Nanobody design against a thiamine-binding protein domain-containing protein

The target is a thiamine-binding protein domain-containing protein, or possibly a single domain of it.

Target sequence: MNVVNISLQVLPVVEEEMIYPVVDKVIEYIKSTGVKYFVSPMETTMEGDIDILLDIVKKAQDICVKEGAKRVISIVKIDYKPDGVTIDEKMNKYISQ

Starting nanobody, numbered sequentially along the chain: QVQLVETGGGLVQPGGSLRLSCAASGFDFEFYPIGWARQVPGKGLEWVSYIRMFGKTNYQDSVKGRFTISRDNAKSTVYLQMNSLKPEDTAVYYCATFNAVSPSDPRPGSWGQGTQVTVSS

Structure prediction before any mutation:
Amino acid sequence: MNVVNISLQVLPVVEEEMIYPVVDKVIEYIKSTGVKYFVSPMETTMEGDIDILLDIVKKAQDICVKEGAKRVISIVKIDYKPDGVTIDEKMNKYISQ
Amino acid sequence: QVQLVETGGGLVQPGGSLRLSCAASGFDFEFYPIGWARQVPGKGLEWVSYIRMFGKTNYQDSVKGRFTISRDNAKSTVYLQMNSLKPEDTAVYYCATFNAVSPSDPRPGSWGQGTQVTVSS
Repeated sequence: MNVVNISLQVLPVVEEEMIYPVVDKVIEYIKSTGVKYFVSPMETTMEGDIDILLDIVKKAQDICVKEGAKRVISIVKIDYKPDGVTIDEKMNKYISQ
Repeated sequence: QVQLVETGGGLVQPGGSLRLSCAASGFDFEFYPIGWARQVPGKGLEWVSYIRMFGKTNYQDSVKGRFTISRDNAKSTVYLQMNSLKPEDTAVYYCATFNAVSPSDPRPGSWGQGTQVTVSS
């Protein structure tokens, strides 16, 4: 089983004071899907099957529109290796210390 | 509160057909993979089929070609058309949301109460 990491940053076009509330709704959605994730200041990294994660990315944009955005710019990074990648192998040496 | 209500179970002869329906409420149905798992007597729970948010379907090998899953987001309903039924399909069938972990090892999240399907002469 080869998992990928996908990071997502949504940039909803809303009033300044609505940016964090809309982003919070996207993070809430990601949590509710059950994927492994890590929230960073600039993005949320997800871990899993690439097709499933890309479905989540597409629905996250719908969340922004549902919450009032008339336009969304999404920045997506995909970290792929044939043998798979994990968040833990990147982050464990930094988090628990 | 999340509710999943299954209907359409019953007794059917081998080779027959049934159509299961699941009405969902209490959550944003279109945002989640949804489908069916079954509890076969004497065995654990096994996933049967699920359909993802944009319509891609997955089937357990034992049901491929015989079962067809579909969803109607406007009605918050998922369907399982079961054809060419066999005695080994006898089980309680549960409608469930599925966690997006792996296409070959989906994990159920929320569950319904189940509907009995019995395939017997």

All structures and changes in binding described here are computational predictions, not experimental observations.

Round 1 makes the change R52->W in the binder's CDR2, and the design ranks far lower than the starting nanobody. R52 forms a salt bridge with the target's D55 and lies against its D51 and I52, all helical residues. The variant cannot be placed reliably on the target. A bulky, neutral ring is probably a poor substitute for a positive charge between two aspartates.

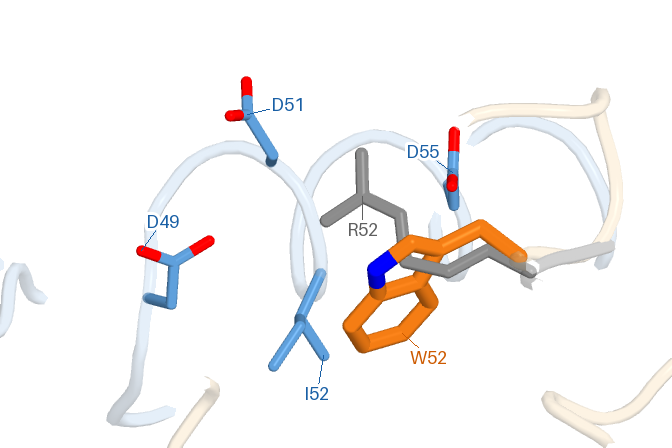
R52->W beside the target's D49, D51, I52 and D55, with the old side chain in gray, the new one in orange and target residues in blue. The close-ups each come from a single predicted structure, whose polar contacts are dashed; the text counts only contacts that most of the models share.

Round 2 tries Y32->D in CDR1, and predicted affinity falls sharply. The binder's Y32 rests on the target's Y29, S32 and T33 and hydrogen bonds to S32. No dependable binding pose emerges with aspartate, which is likely too short to cover this patch and brings a charge to uncharged neighbours.

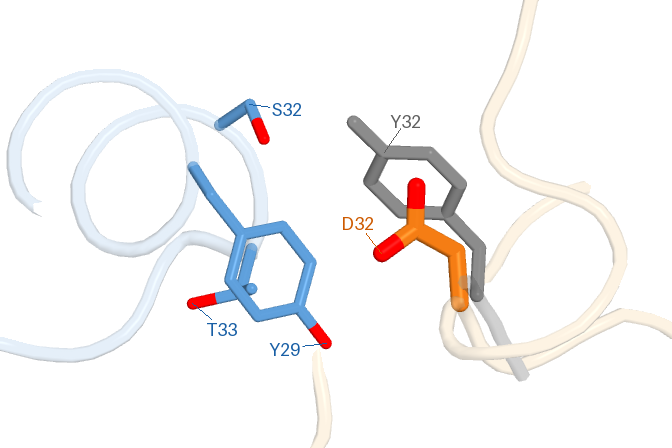
Y32->D, overlaid on the earlier design's pose, with the target's Y29, S32 and T33.

In round 3, Y32->F gives a design that ranks much worse. Phenylalanine retains the ring but lacks the hydroxyl, and the model cannot settle on a complex. Since that is the only difference, the hydroxyl appears to matter, plausibly through the hydrogen bond to the target's S32.

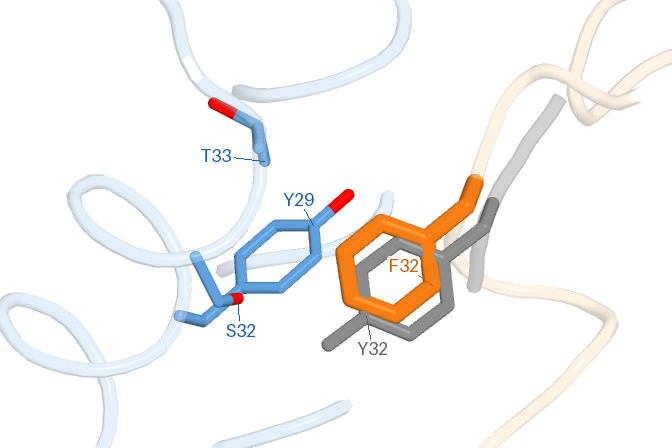
Y32->F with the target's Y29, S32 and T33.

Round 4 introduces F54->Y in CDR2, and the modelled interaction gets stronger. Both rings lie against the target's D55, K58 and K59, so the contacts alone do not explain the gain. An aromatic ring can rest on the hydrocarbon stems of lysines, and a hydroxyl may suit these charged surroundings, although no new hydrogen bond appears. This becomes the best design so far, and Y54 is carried forward.

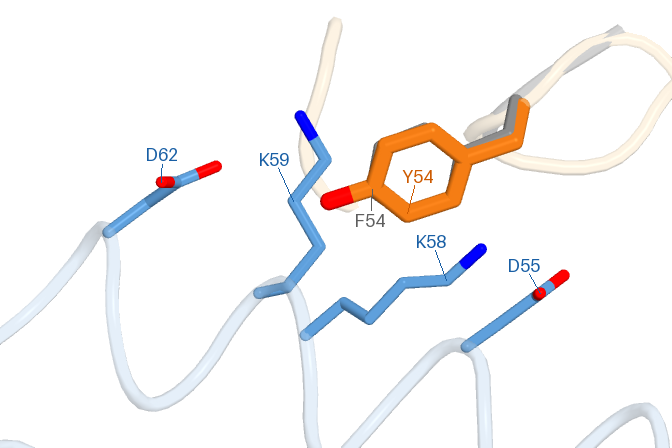
F54->Y with the target's D55, K58, K59 and D62.

With F31->T in CDR1, the round 5 design is expected to be a far weaker binder than the best design so far. F31 contacts the target's Y29, K59, D62 and I63 and makes a hydrogen bond to Y29 that involves the backbone. The threonine variant has no reliable pose. Its small, polar side chain probably cannot fill the space that the ring occupies between two target helices.

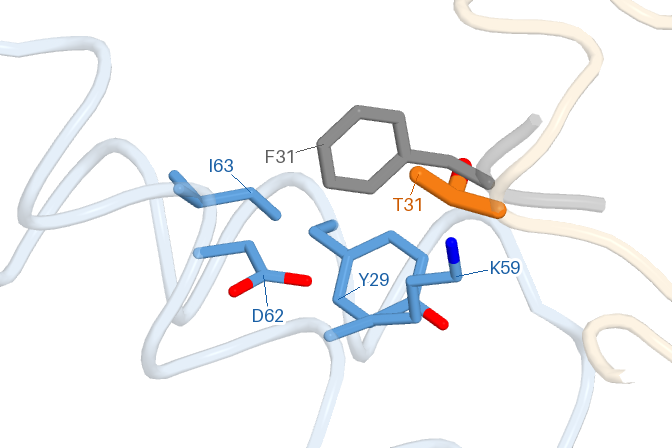
F31->T with the target's Y29, K59, D62 and I63.

Round 6 tests F31->Y, which ranks lower. Tyrosine keeps the hydrogen bond and the contacts with the target's Y29, K59 and I63, but no longer lies against D62. The site seems to accept the ring while accommodating the extra hydroxyl poorly, so the substitution that helps at binder position 54 does not transfer here.

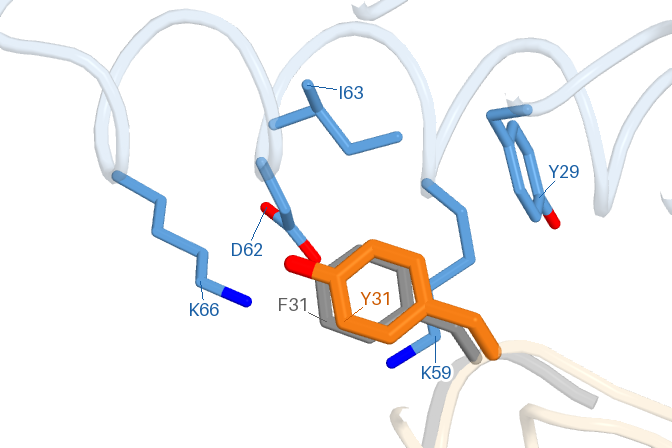
F31->Y with the target's Y29, K59, D62, I63 and K66.

Round 7 makes the change R52->K, and the modelled interaction gets much weaker. Lysine still contacts the target's D51 and I52, but its salt bridges go to D49 and D51 instead of D55. Elsewhere, the binder's P33 gains contact with the target's I52, M53 gains a backbone hydrogen bond to the target's D55, and F31 loses contact with the target's D62. The added contacts do not rescue the design. Positive charge alone is evidently insufficient, and arginine's reach and flat guanidinium group may be what hold the pairing with D55.

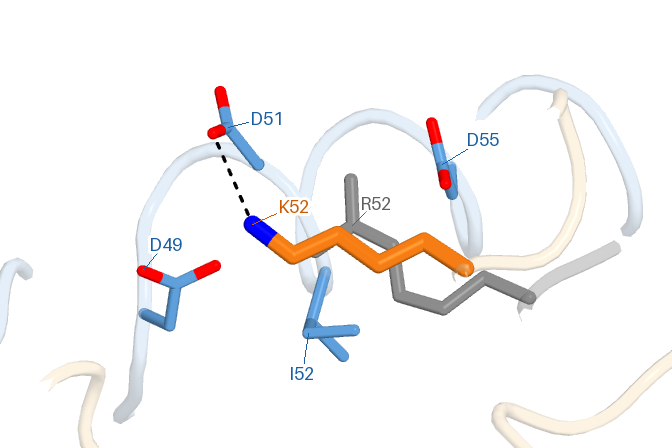
R52->K with the target's D49, D51, I52 and D55.

In round 8, F31->L lowers predicted affinity. Leucine preserves the hydrogen bond and the packing against the target's Y29, K59 and I63, but not the contact with D62. The binder's neighbouring E30 also loses its salt bridge to the target's K59. A hydrophobic side chain seems enough to maintain the pose, though leucine probably fills the site less well than a flat ring.

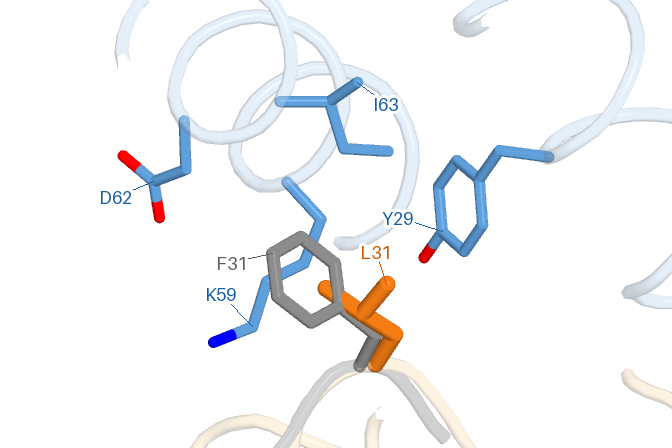
F31->L with the target's Y29, K59, D62 and I63.

Round 9 tries R52->P, and the design ranks far worse. The model finds no trustworthy arrangement of the two proteins. Proline cannot reproduce arginine's salt bridge to the target's D55, is unlikely to match its packing on D51 and I52, and may also distort CDR2.

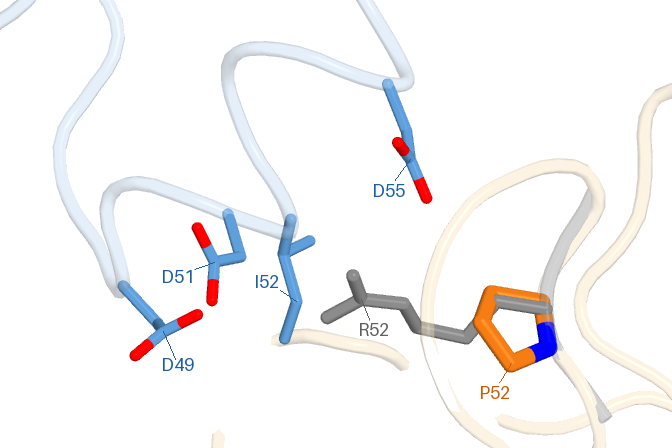
R52->P, overlaid on the earlier design's pose, with the target's D49, D51, I52 and D55.

Round 10 makes the change Y32->G, and predicted affinity drops steeply. In the best design so far, the binder's Y32 lies against the target's Y29 and S32 and hydrogen bonds to the latter. Glycine has no side chain to do either job, which probably explains why the variant has no well-defined pose.

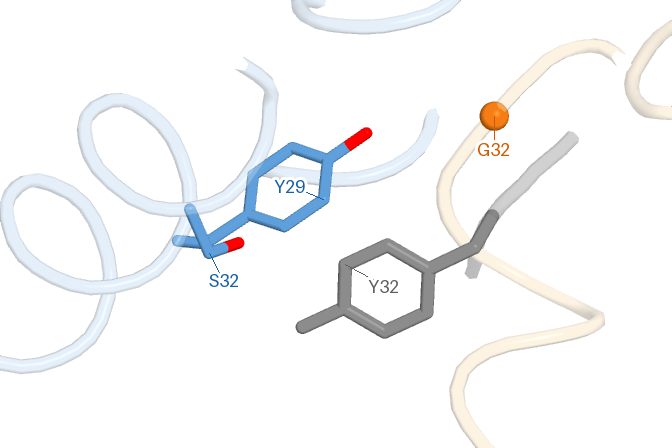
Y32->G with the target's Y29 and S32.

F31->Q, in round 11, ranks much lower. The complex is too uncertain to show what replaces the ring's contacts with the target's Y29, K59, D62 and I63. Glutamine is longer than threonine yet fares similarly, suggesting that this site needs nonpolar surface as well as reach.

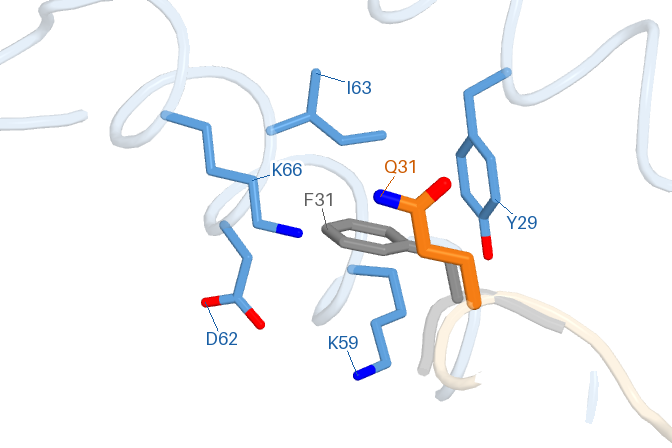
F31->Q with the target's Y29, K59, D62, I63 and K66.

Round 12 tests Y54->W, and the result is expected to be a much weaker binder. Tyrosine fits against the target's D55, K58 and K59, whereas tryptophan yields no convincing pose. Aromatic character alone does not seem sufficient, and the wider double ring may not fit along this helix.

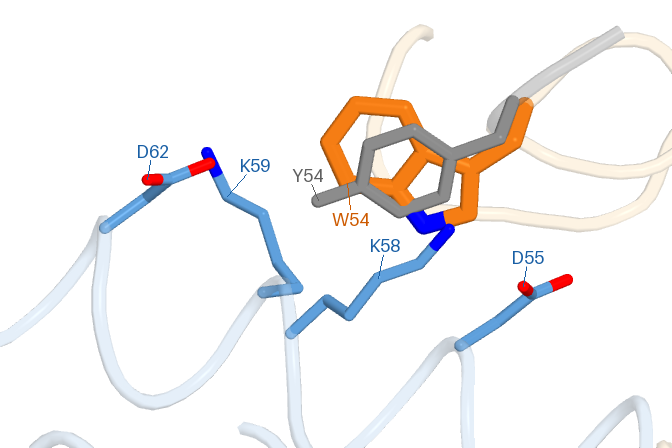
Y54->W with the target's D55, K58, K59 and D62.

Round 13 applies Y32->F to the design that now carries Y54, and the modelled interaction gets weaker. The penalty is smaller than in round 3, and this time a pose can be examined. Phenylalanine still rests on the target's Y29 and S32, but the hydrogen bond to S32 is gone. This supports the inference that the hydroxyl contributes something beyond the packing of the ring.

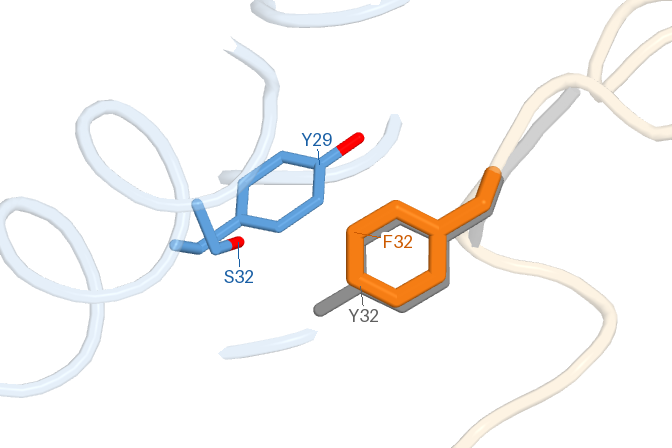
Y32->F with the target's Y29 and S32.

In round 14, M53->W in CDR2 ranks far worse. The binder's M53 lies against the target's D55, I56 and K59, and the variant cannot be positioned with confidence. A slender, flexible methionine can adapt to the helix surface, whereas the large, rigid tryptophan probably crowds it.

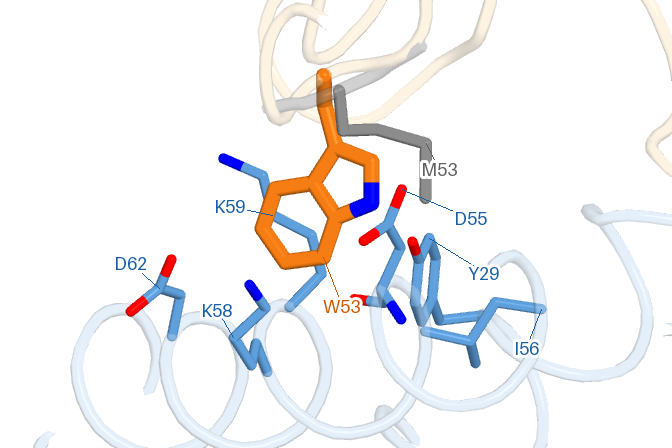
M53->W, overlaid on the earlier design's pose, with the target's Y29, D55, I56, K58, K59 and D62.

Round 15 introduces A100->P in CDR3, and predicted affinity falls by a large margin. A100 forms a backbone-to-backbone hydrogen bond with the target's T33 and touches its I52. No reliable complex is obtained with proline. It lacks a backbone amide hydrogen and restricts the shape of the loop, and either property could disrupt the pairing with T33.

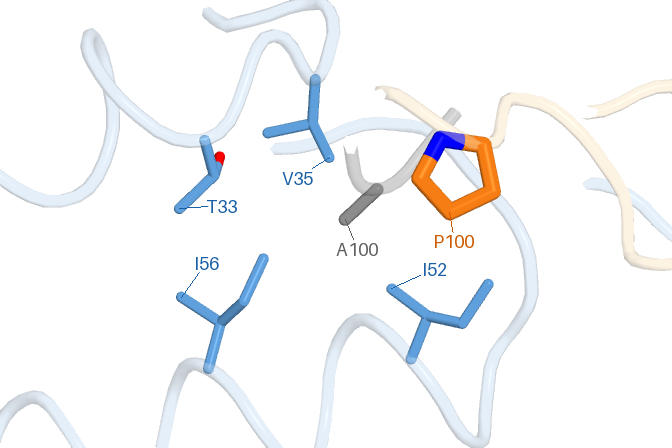
A100->P with the target's T33, V35, I52 and I56.

With Y54->N, the round 16 design ranks far lower. Its pose is unresolved, so no new contacts can be compared with those of tyrosine on the target's D55, K58 and K59. Asparagine is polar but short and has no ring, which suggests that polarity is useful here only together with a broad packing surface.

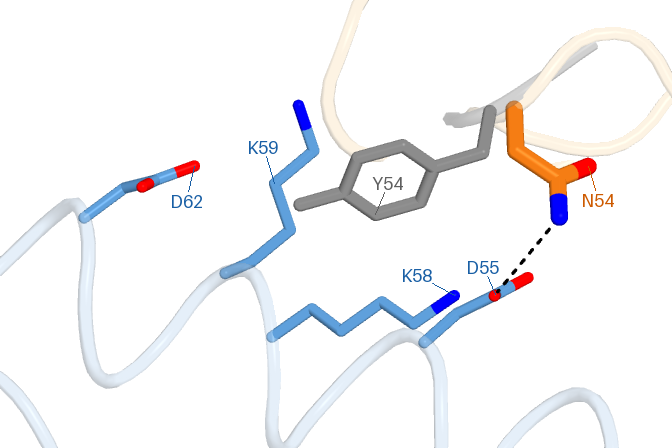
Y54->N with the target's D55, K58, K59 and D62.

Round 17 tries Y54->K, and the modelled interaction gets far weaker. Again there is no dependable pose. Lysine could in principle pair with the target's D55, but it gives up the ring and would bring a positive charge close to the target's K58 and K59, where repulsion is plausible.

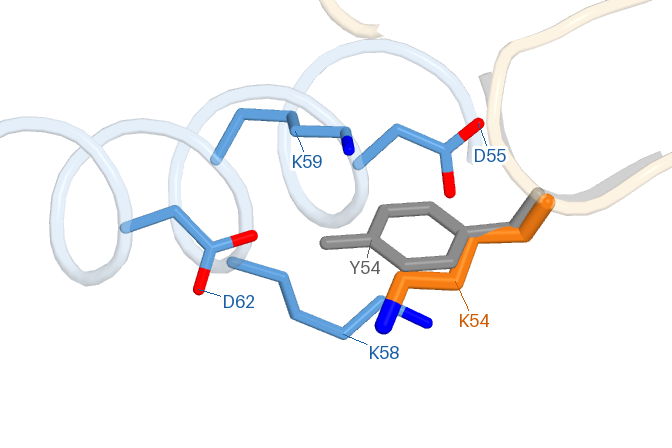
Y54->K, overlaid on the earlier design's pose, with the target's D55, K58, K59 and D62.

Round 18 makes the change N99->K in CDR3, and predicted affinity rises. In the preceding best design, N99 only grazes the target's T33. Lysine brushes S32, T33 and G34, where a target helix gives way to a loop, but these slight contacts do not clearly account for the gain. A positive charge may be favorable near the helix's C-terminal end, although that is conjecture. The variant becomes the best design so far, and K99 is kept alongside Y54.

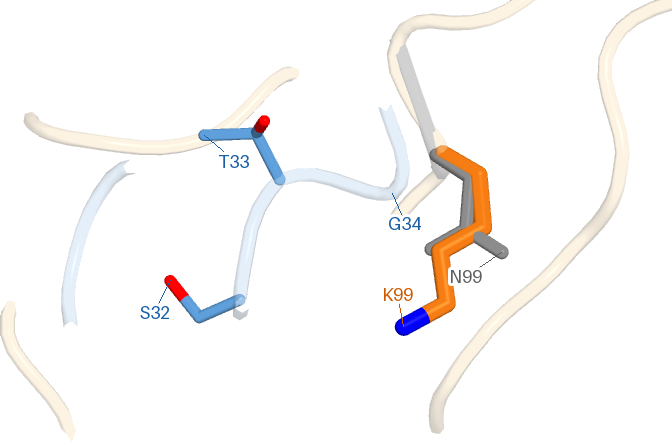
N99->K with the target's S32, T33 and G34.

Round 19 applies F31->Y to the design carrying Y54 and K99, and it ranks worse. Tyrosine now retains the hydrogen bond and all of phenylalanine's partners on the target: Y29, K59, D62 and I63. The contacts therefore do not explain the decline, and losing D62 is unlikely to be the whole explanation in round 6. The hydroxyl may carry a cost in fit or desolvation, and F31 stays.

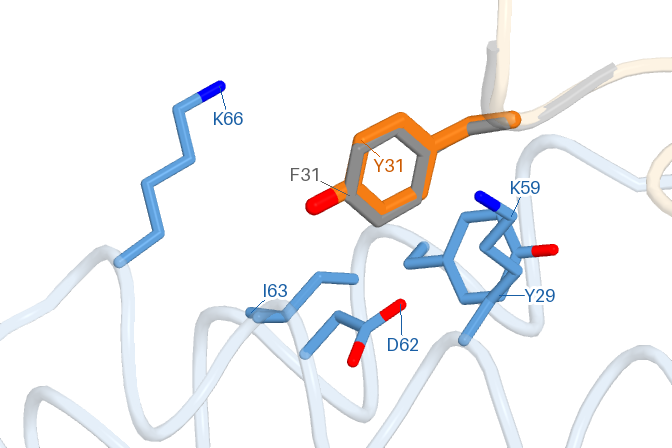
F31->Y with the target's Y29, K59, D62, I63 and K66.

The best design overall is that of round 18, which combines F54->Y and N99->K. It ranks far better than the starting nanobody, and its predicted interface is of moderate confidence.

Final sequence: QVQLVETGGGLVQPGGSLRLSCAASGFDFEFYPIGWARQVPGKGLEWVSYIRMYGKTNYQDSVKGRFTISRDNAKSTVYLQMNSLKPEDTAVYYCATFKAVSPSDPRPGSWGQGTQVTVSS

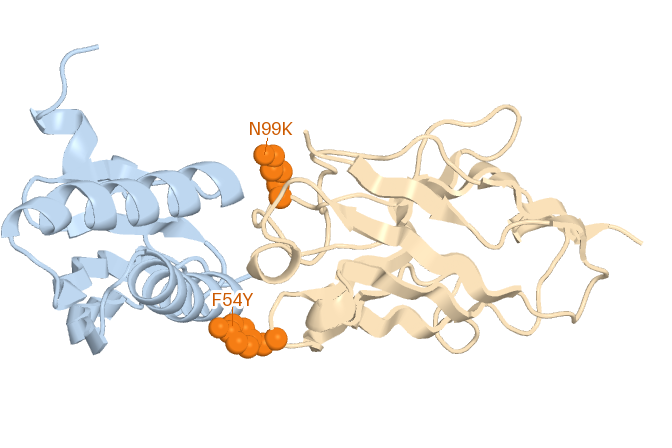
The final complex, with the target in pale blue, the binder in pale orange and the changed side chains Y54 and K99 as orange spheres.

The predictions favor a binder that covers this largely helical surface with closely sized aromatic rings and well-placed polar groups. In CDR1, position 31 does best with phenylalanine against the target's Y29, K59, D62 and I63, and position 32 with tyrosine, whose hydroxyl can bond to the target's S32. In CDR2, the preferred residues are arginine at 52 to pair with the target's D55, flexible methionine at 53, and tyrosine at 54 along the target's D55, K58 and K59. In CDR3, lysine is favored over asparagine at 99, and alanine at 100 preserves the backbone bond to the target's T33.

The binder's D28 and E30 add salt bridges to the target's K66 and K59, respectively, although E30 also sits near the like-charged D62, and the binder's P103 rests on the target's D49 and I52. None of these three binder positions is varied, so their importance is untested. The predictions argue against tryptophan at binder positions 52 to 54, proline at 52 or 100, and small or polar replacements for the rings at 31, 32 and 54. Even the conservative changes R52->K, Y32->F and F31->Y lower predicted affinity.